Substitutions in a nanobody against an SUI1 domain-containing protein from Papaver

The target is an SUI1 domain-containing protein from Papaver, and the binder is a nanobody; residues are numbered sequentially along each chain.

Target sequence: MLDELNLRLSFGDDPFGEKDNFSGKRAAKSKGTYVHLRIHKRKGKRCLTTVEGLNPELNLENILKEFKKSFCCNGNVAQDKELGKVIQLQGDQRKNVLDSLVRAGVSDKEDIKIHGY

Starting nanobody, the first template: QVQLVESGGGLVQAGGSLTLSCVASGRNLSNYAFGWFRQAPGKEREFVAAIIWSIGATNYADSVKGRFTISRDDAKNTVYLQMNSLKPEETAVYYCAATALFGNVYDPEEYQYWGQGTQVTVSS

Co-folded model of the target and the binder:
Amino acid sequence: MLDELNLRLSFGDDPFGEKDNFSGKRAAKSKGTYVHLRIHKRKGKRCLTTVEGLNPELNLENILKEFKKSFCCNGNVAQDKELGKVIQLQGDQRKNVLDSLVRAGVSDKEDIKIHGY
Amino acid sequence: QVQLVESGGGLVQAGGSLTLSCVASGRNLSNYAFGWFRQAPGKEREFVAAIIWSIGATNYADSVKGRFTISRDDAKNTVYLQMNSLKPEETAVYYCAATALFGNVYDPEEYQYWGQGTQVTVSS
């Protein structure tokens, strides 16, 4: 099975994206925590976008609902043992997610890392 | 479900400072973003600043960045707008508004609840 079909995001793909700096709870939650947008290839030409590192005080199910509506795509919230909740979206939604998080005032563009193409 | 009451408006000289307060009452304030908007006579309501209650993230209109500060006091259920270095063209009615946690915080049409407004007048 190709590794693109495995959506466990912990530490397999990107040493910079997988490196977590949880040195201080308040500082990491408010300033040092990045949102990571990743693309994962699936069978054929299909792909999946993952969104990790969103502030846990956010209602991720409501955010997912808005993403599915606005991007006209399927998606879910997956539970990762180490990353917590991760939003998964069908297709390459990285730009759409970045724009929506910034427009909603949830994240600054500088705090969002886009991985892959 | 959310009621908003603004206060702190008044007359101030150009270059002066003023603090607006917005007391929010309702359930689950952590589900909301709060914004300040202003409307001068004959003009459309314009975005000033917003804060996401649950995470404290803030956003500002370019025209006020560096001079205005939005904040919240969780114990008092109050959103503040500290306005420094006020200009005469900032004379307007200032409104507090609230919207669902996720959306477009810059768009007044996305805000579901509005206060009555408080007048700010900046004299030359």

Every structure and every binding outcome below is computed by a model, and none has been measured in the laboratory.

Problem: The first variant carries two substitutions, I52→L in CDR2 and F102→A in CDR3. One swaps similar greasy side chains; the other cuts a large aromatic ring down to a methyl group. How does the modelled interaction respond?

Solution: It gets much weaker, and the template stays as it is. In the template, F102 lies against target residues I63, E66, F67, S100, L101, A104 and V106, while I52 only grazes A104 and G105. The model no longer places the variant reliably. Alanine is probably too small to cover the surface that F102 covers, though the pair doesn't separate the two effects.

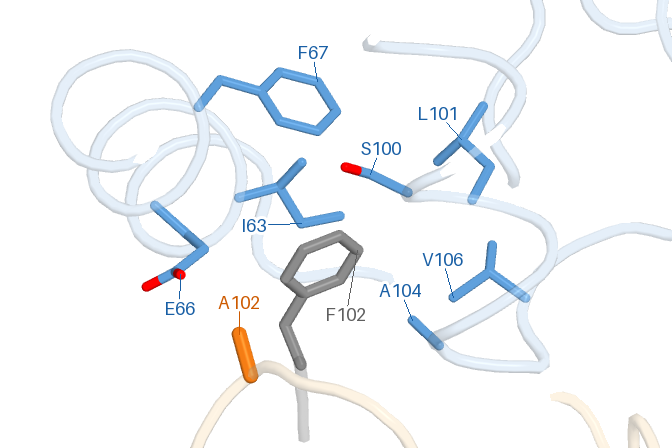
The F102→A substitution laid onto the earlier design's pose, old side chain gray, new one orange, and target residues I63, E66, F67, S100, L101, A104 and V106 blue. Dashes in these pictures mark polar contacts in a single prediction; the discussion ignores those that don't recur across predictions.

Problem: Next come S54→L in CDR2 and N104→G in CDR3. A small polar residue becomes a larger greasy one, and an amide side chain is removed. What happens?

Solution: The modelled interaction is far weaker, so the template is kept. S54 had rested against target E57 and N104 against target R103; with both changed, no dependable placement remains. Leucine offers nothing polar to acidic E57, and glycine has no side chain to lay against R103, so either loss may contribute.

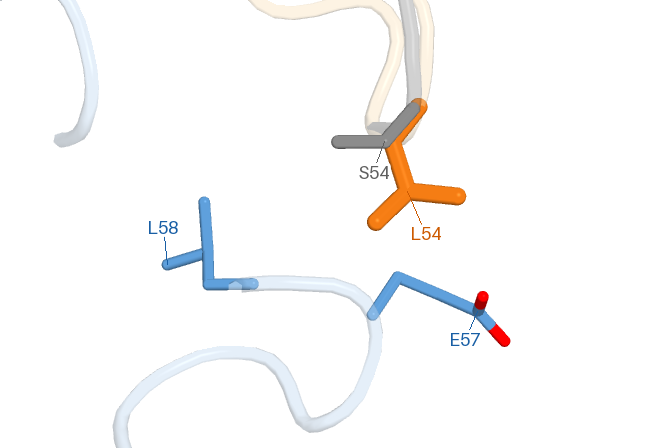
The S54→L substitution laid onto the earlier design's pose, with target residues E57 and L58.

Problem: S54→R now puts a long, positively charged side chain in CDR2, and L101→I changes the shape of a greasy residue in CDR3. Does the variant improve on the template?

Solution: No, the modelled interaction weakens greatly and the template is unchanged. S54 touches target E57, and L101 has no lasting contact with the target at this stage. An arginine might be expected to attract the acidic E57, yet the variant has no trustworthy pose. The contacts don't explain why.

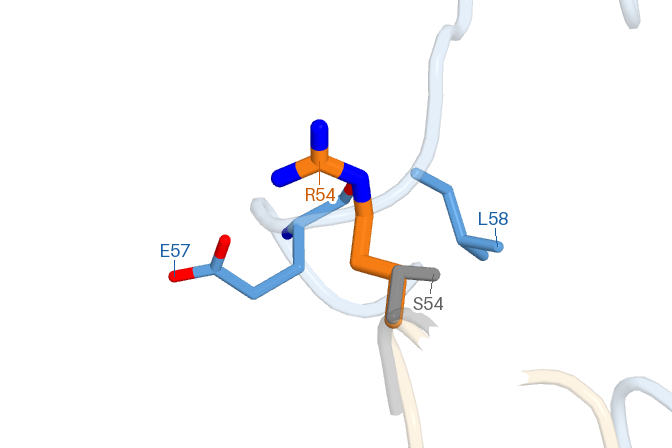
The S54→R substitution laid onto the earlier design's pose, with target residues E57 and L58.

Problem: Two CDR3 positions change together: G103→F adds a large ring where there was no side chain, and Y106→F removes a hydroxyl. Which way does the modelled interaction go?

Solution: Sharply down, and the template survives. G103 had formed a hydrogen bond between its own backbone and that of target A104, while Y106 made only slight contact with V102 and R103. Neither contact can be relied on in the variant. A bulky ring at 103 may not fit so close to the target, but Y106→F could also play a part.

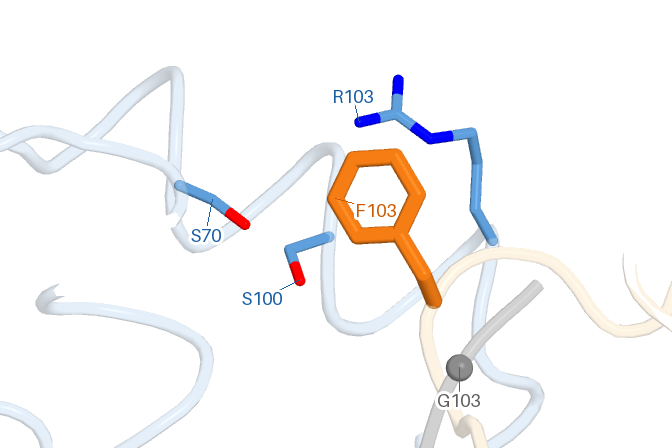
The G103→F substitution, with target residues S70, S100 and R103.

Problem: F102→I replaces an aromatic ring with a shorter, branched greasy side chain, and N104→W replaces a modest amide with a very large ring system. Both sit in CDR3. Is the result stronger or weaker?

Solution: Much weaker by the model's estimate, so the template is not replaced. F102 had covered I63, E66, F67, S100, L101, A104 and V106 on the target, and N104 had lain against R103. The model finds no convincing arrangement for the new pair. Isoleucine is greasy but reaches less far than phenylalanine, which may leave part of that surface uncovered; tryptophan's bulk may also matter.

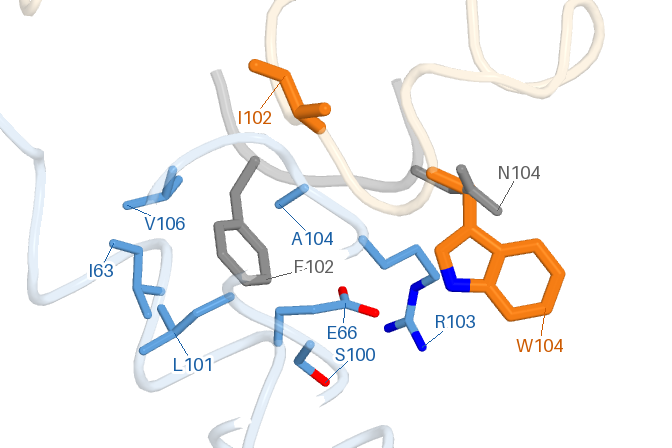
The F102→I and N104→W substitutions laid onto the earlier design's pose, with target residues I63, E66, S100, L101, R103, A104 and V106.

Problem: I52→V in CDR2 trims a greasy side chain by one carbon, and V105→I in CDR3 adds one. What do these two small changes do?

Solution: The modelled interaction gets stronger, and this variant becomes the template. V52 now rests against target G105, which I52 had only grazed. I105 keeps the backbone hydrogen bond to R103 and the contact with A104, and adds G105. I55 also gains V106, although the backbone hydrogen bond from G103 to A104 is lost. The extra greasy contact probably outweighs that loss, but the two substitutions can't be credited separately.

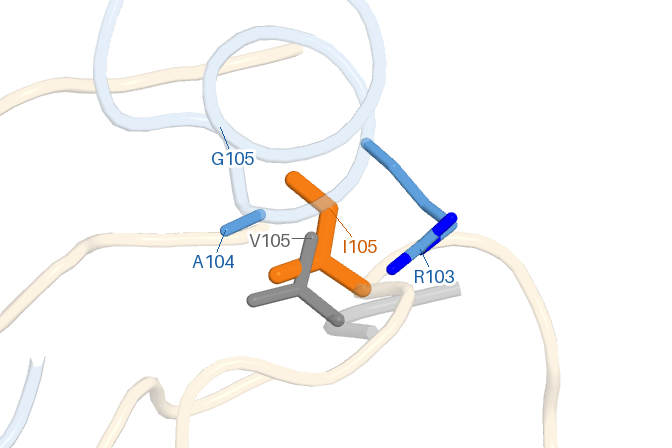
The V105→I substitution, with target residues R103, A104 and G105.

Problem: In CDR2, S54→D introduces a negative charge and I55→L swaps one greasy side chain for another of equal size but different shape. How does the variant compare with the new template?

Solution: It is predicted to bind far less well, and the template holds. S54 makes light contact with E57 and L58, and I55 rests against N55, E57, L58 and V106, all on the target. The variant has no settled pose. Aspartate beside acidic E57 brings like charges together, but since arginine at 54 fared no better, charge alone can't be the whole account.

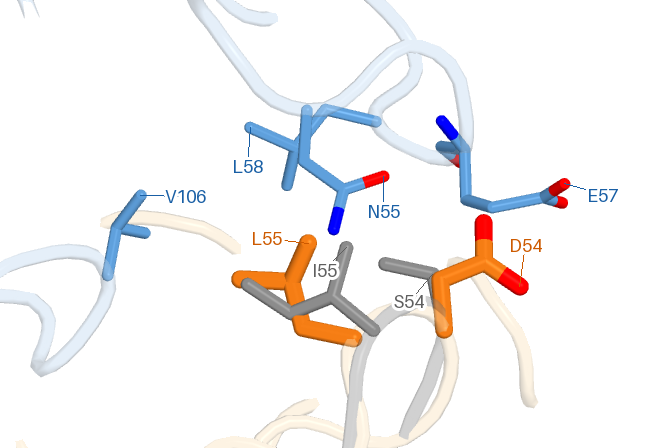
The S54→D and I55→L substitutions laid onto the earlier design's pose, with target residues N55, E57, L58 and V106.

Problem: F102→M trades a rigid ring for a long, flexible greasy chain, and E109→S, also in CDR3, removes a negative charge. What follows?

Solution: The modelled interaction becomes far stronger, and the variant takes over as the template. M102 keeps the contacts with target I63, E66, F67, S100, L101 and A104, giving up only V106. Its neighbor L101 now rests against I63. Residue 109 has no steady contact with the target before or after. Methionine's flexibility may suit this greasy surface, though the effect of E109→S isn't isolated.

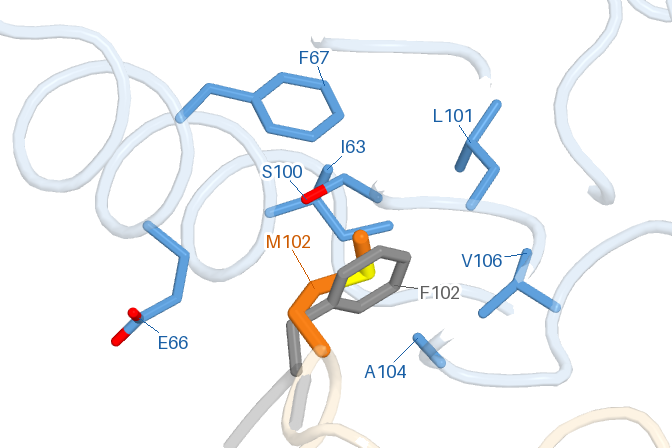
The F102→M substitution, with target residues I63, E66, F67, S100, L101, A104 and V106.

Problem: N104→R brings a long positive side chain into CDR3, and I105→F puts a ring beside it. Does the template give way?

Solution: It does not; the modelled interaction falls steeply. N104 lies against target R103, and I105 contacts A104 and G105 while its backbone hydrogen-bonds to that of R103. None of this is reliably retained. Arginine facing R103 sets two positive charges close together, a likely handicap, and the larger ring at 105 may add to it.

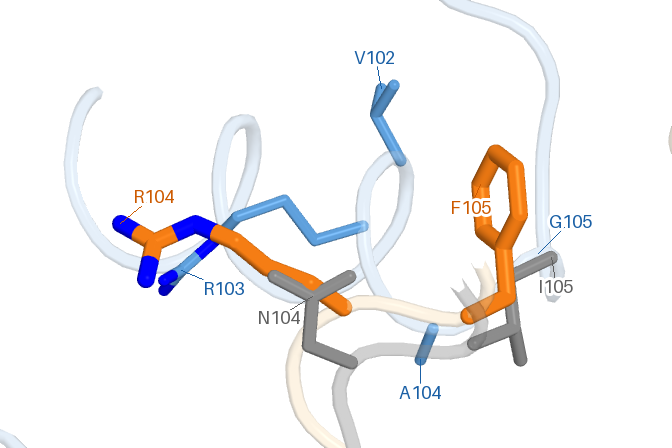
The N104→R and I105→F substitutions laid onto the earlier design's pose, with target residues V102, R103, A104 and G105.

Problem: S54→Q lengthens a polar side chain in CDR2 without adding charge, and L101→H makes a greasy CDR3 residue polar. What is the outcome?

Solution: A much weaker modelled interaction, with the template left in place. S54 lightly touches E57 and L58, while L101 rests against target I63. The model can't place the variant with any assurance. Histidine is a poorer match for greasy I63 than leucine, which may be one cause; the contacts don't show what glutamine contributes.

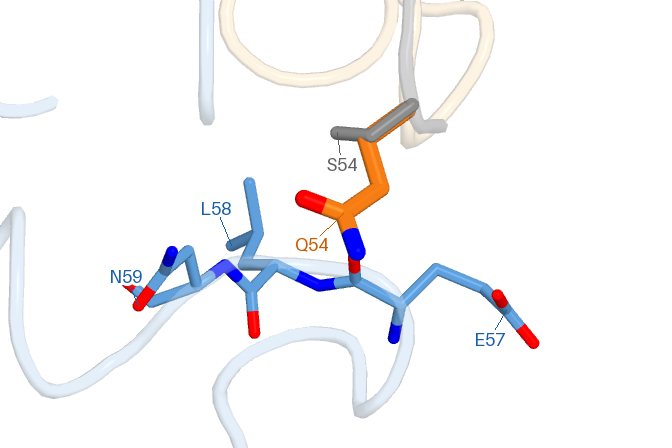
The S54→Q substitution laid onto the earlier design's pose, with target residues E57, L58 and N59.

Problem: A57→M puts a long side chain in place of a small one in CDR2, and N104→V exchanges an amide for a greasy group in CDR3. Is there a gain?

Solution: There is a large loss instead, and the template is retained. A57 only skims target G105 and V106, and N104 rests against R103. No firm pose emerges for the variant. Methionine may be too large for the space near A57, and valine gives up the polarity that asparagine offers to charged R103.

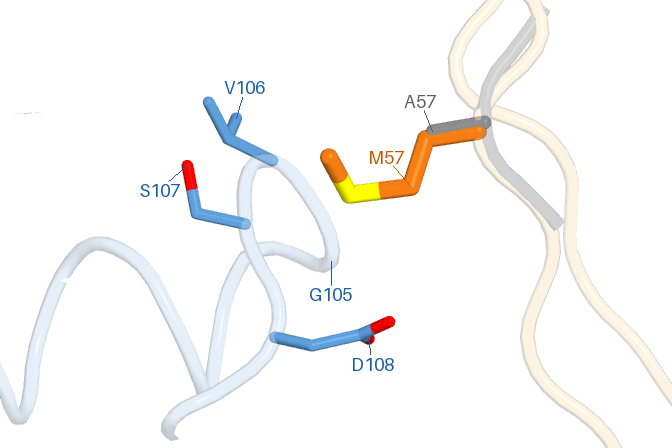
The A57→M substitution laid onto the earlier design's pose, with target residues G105, V106, S107 and D108.

Problem: Adjacent CDR3 residues change next: M102→R turns a greasy side chain into a charged one, and G103→M gives glycine's position a long side chain. What does the model predict?

Solution: It predicts a much weaker interaction, so the template carries on. M102 covers I63, E66, F67, S100, L101 and A104 on the target, and G103 just touches R103 and A104. The variant's pose is too uncertain to credit with contacts. Arginine's charge is probably costly against the greasy residues here, even with acidic E66 nearby.

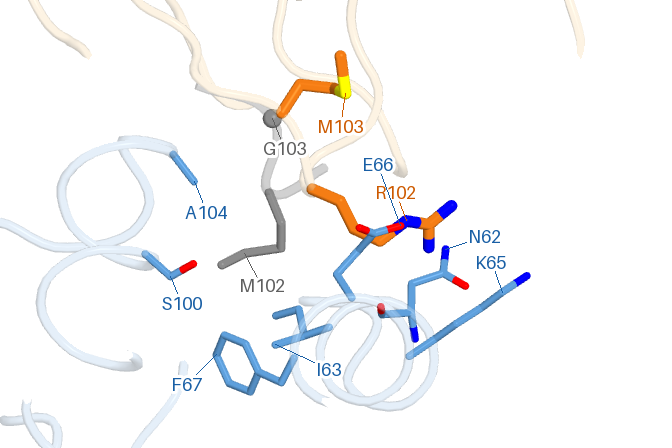
The M102→R and G103→M substitutions laid onto the earlier design's pose, with target residues N62, I63, K65, E66, F67, S100 and A104.

Problem: M102→F returns the aromatic ring to CDR3, this time beside G103→H. How does the modelled interaction change?

Solution: It gets weaker, though without the collapse seen in many other variants, and the template stands. F102 keeps all of M102's target contacts and regains V106, and H103 touches R103 and A104 as lightly as glycine did. What disappears is the contact between L101 and I63. That loss may explain the drop, but histidine's share is unknown.

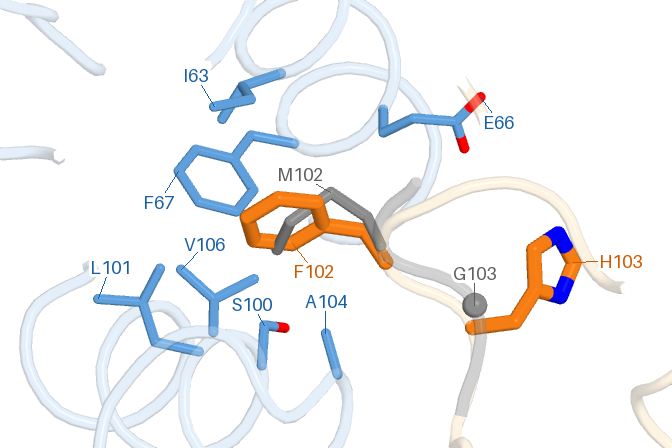
The M102→F and G103→H substitutions, with target residues I63, E66, F67, S100, L101, A104 and V106.

Problem: Both changes now fall in CDR2: S54→R adds length and positive charge, and N59→Y replaces an amide with a large phenol ring. Stronger or weaker?

Solution: The modelled interaction is far weaker, and the template is untouched. S54 has only light contact with E57 and L58, whereas the side chain of N59 hydrogen-bonds to the backbone of target G105. That bond is no longer dependable. Tyrosine is polar too, but much bulkier, so it may not take asparagine's place.

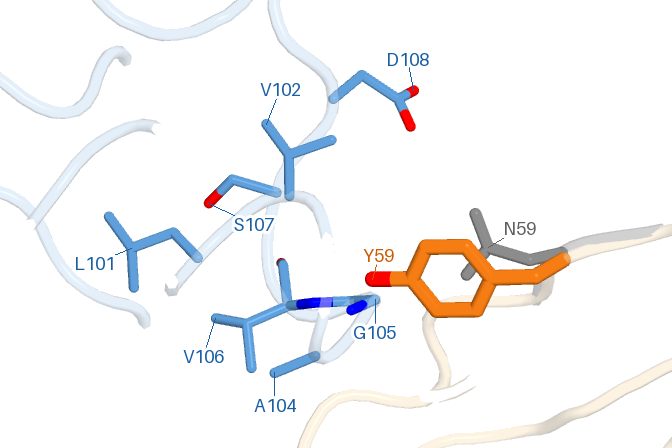
The N59→Y substitution laid onto the earlier design's pose, with target residues L101, V102, A104, G105, V106, S107 and D108.

Problem: S54→D and N104→R place a negative charge in CDR2 and a positive one in CDR3. Do they help?

Solution: They don't; the modelled interaction drops heavily and the template remains. S54 lightly touches E57 and L58, and N104 lies against R103. The model offers no secure pose for the variant. Each new charge sits near a target residue of the same sign, which is a plausible reason.

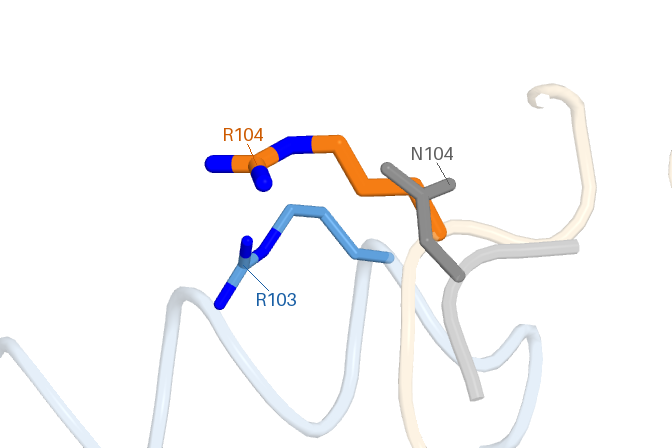
The N104→R substitution laid onto the earlier design's pose, with target residue R103.

The overall best design is therefore the template carrying I52→V, V105→I, F102→M and E109→S, with a modelled interaction far stronger than the starting nanobody's.

Final sequence: QVQLVESGGGLVQAGGSLTLSCVASGRNLSNYAFGWFRQAPGKEREFVAAIVWSIGATNYADSVKGRFTISRDDAKNTVYLQMNSLKPEETAVYYCAATALMGNIYDPSEYQYWGQGTQVTVSS

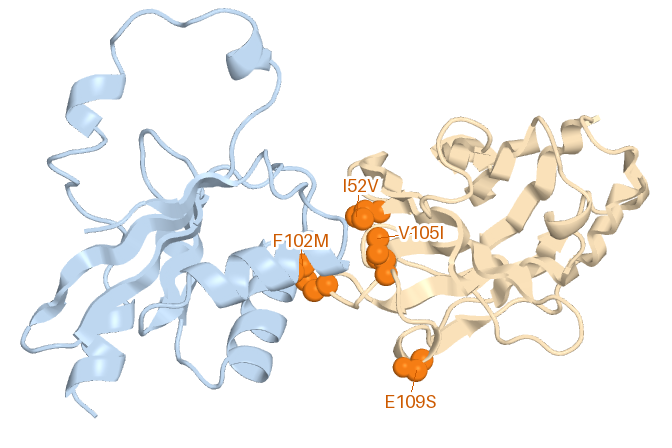
The whole final complex, target pale blue and binder pale orange, with the side chains that differ from the start as orange spheres.

What does this target want from a binder? The predictions favor a long, greasy side chain at 102, lying over I63, F67, L101 and their neighbors. Methionine does best there and phenylalanine is workable, while variants with alanine, isoleucine or arginine lose the pose. At 105, isoleucine is favored for its contact with A104 and G105, and the variant with phenylalanine fares badly. L101 is worth keeping greasy beside I63, and I55 worth keeping as it is against N55, E57, L58 and V106.

The polar positions look just as demanding. N59 supplies a side-chain hydrogen bond to the backbone of G105. N104 suits R103, and every variant with glycine, tryptophan, valine or arginine there does much worse. S54 is best left small and uncharged, since leucine, arginine, aspartate and glutamine all appear in failed variants. Large side chains at 57 and 103 are also best avoided. Because every variant combines two substitutions, these are cautious preferences and not proven rules for single positions.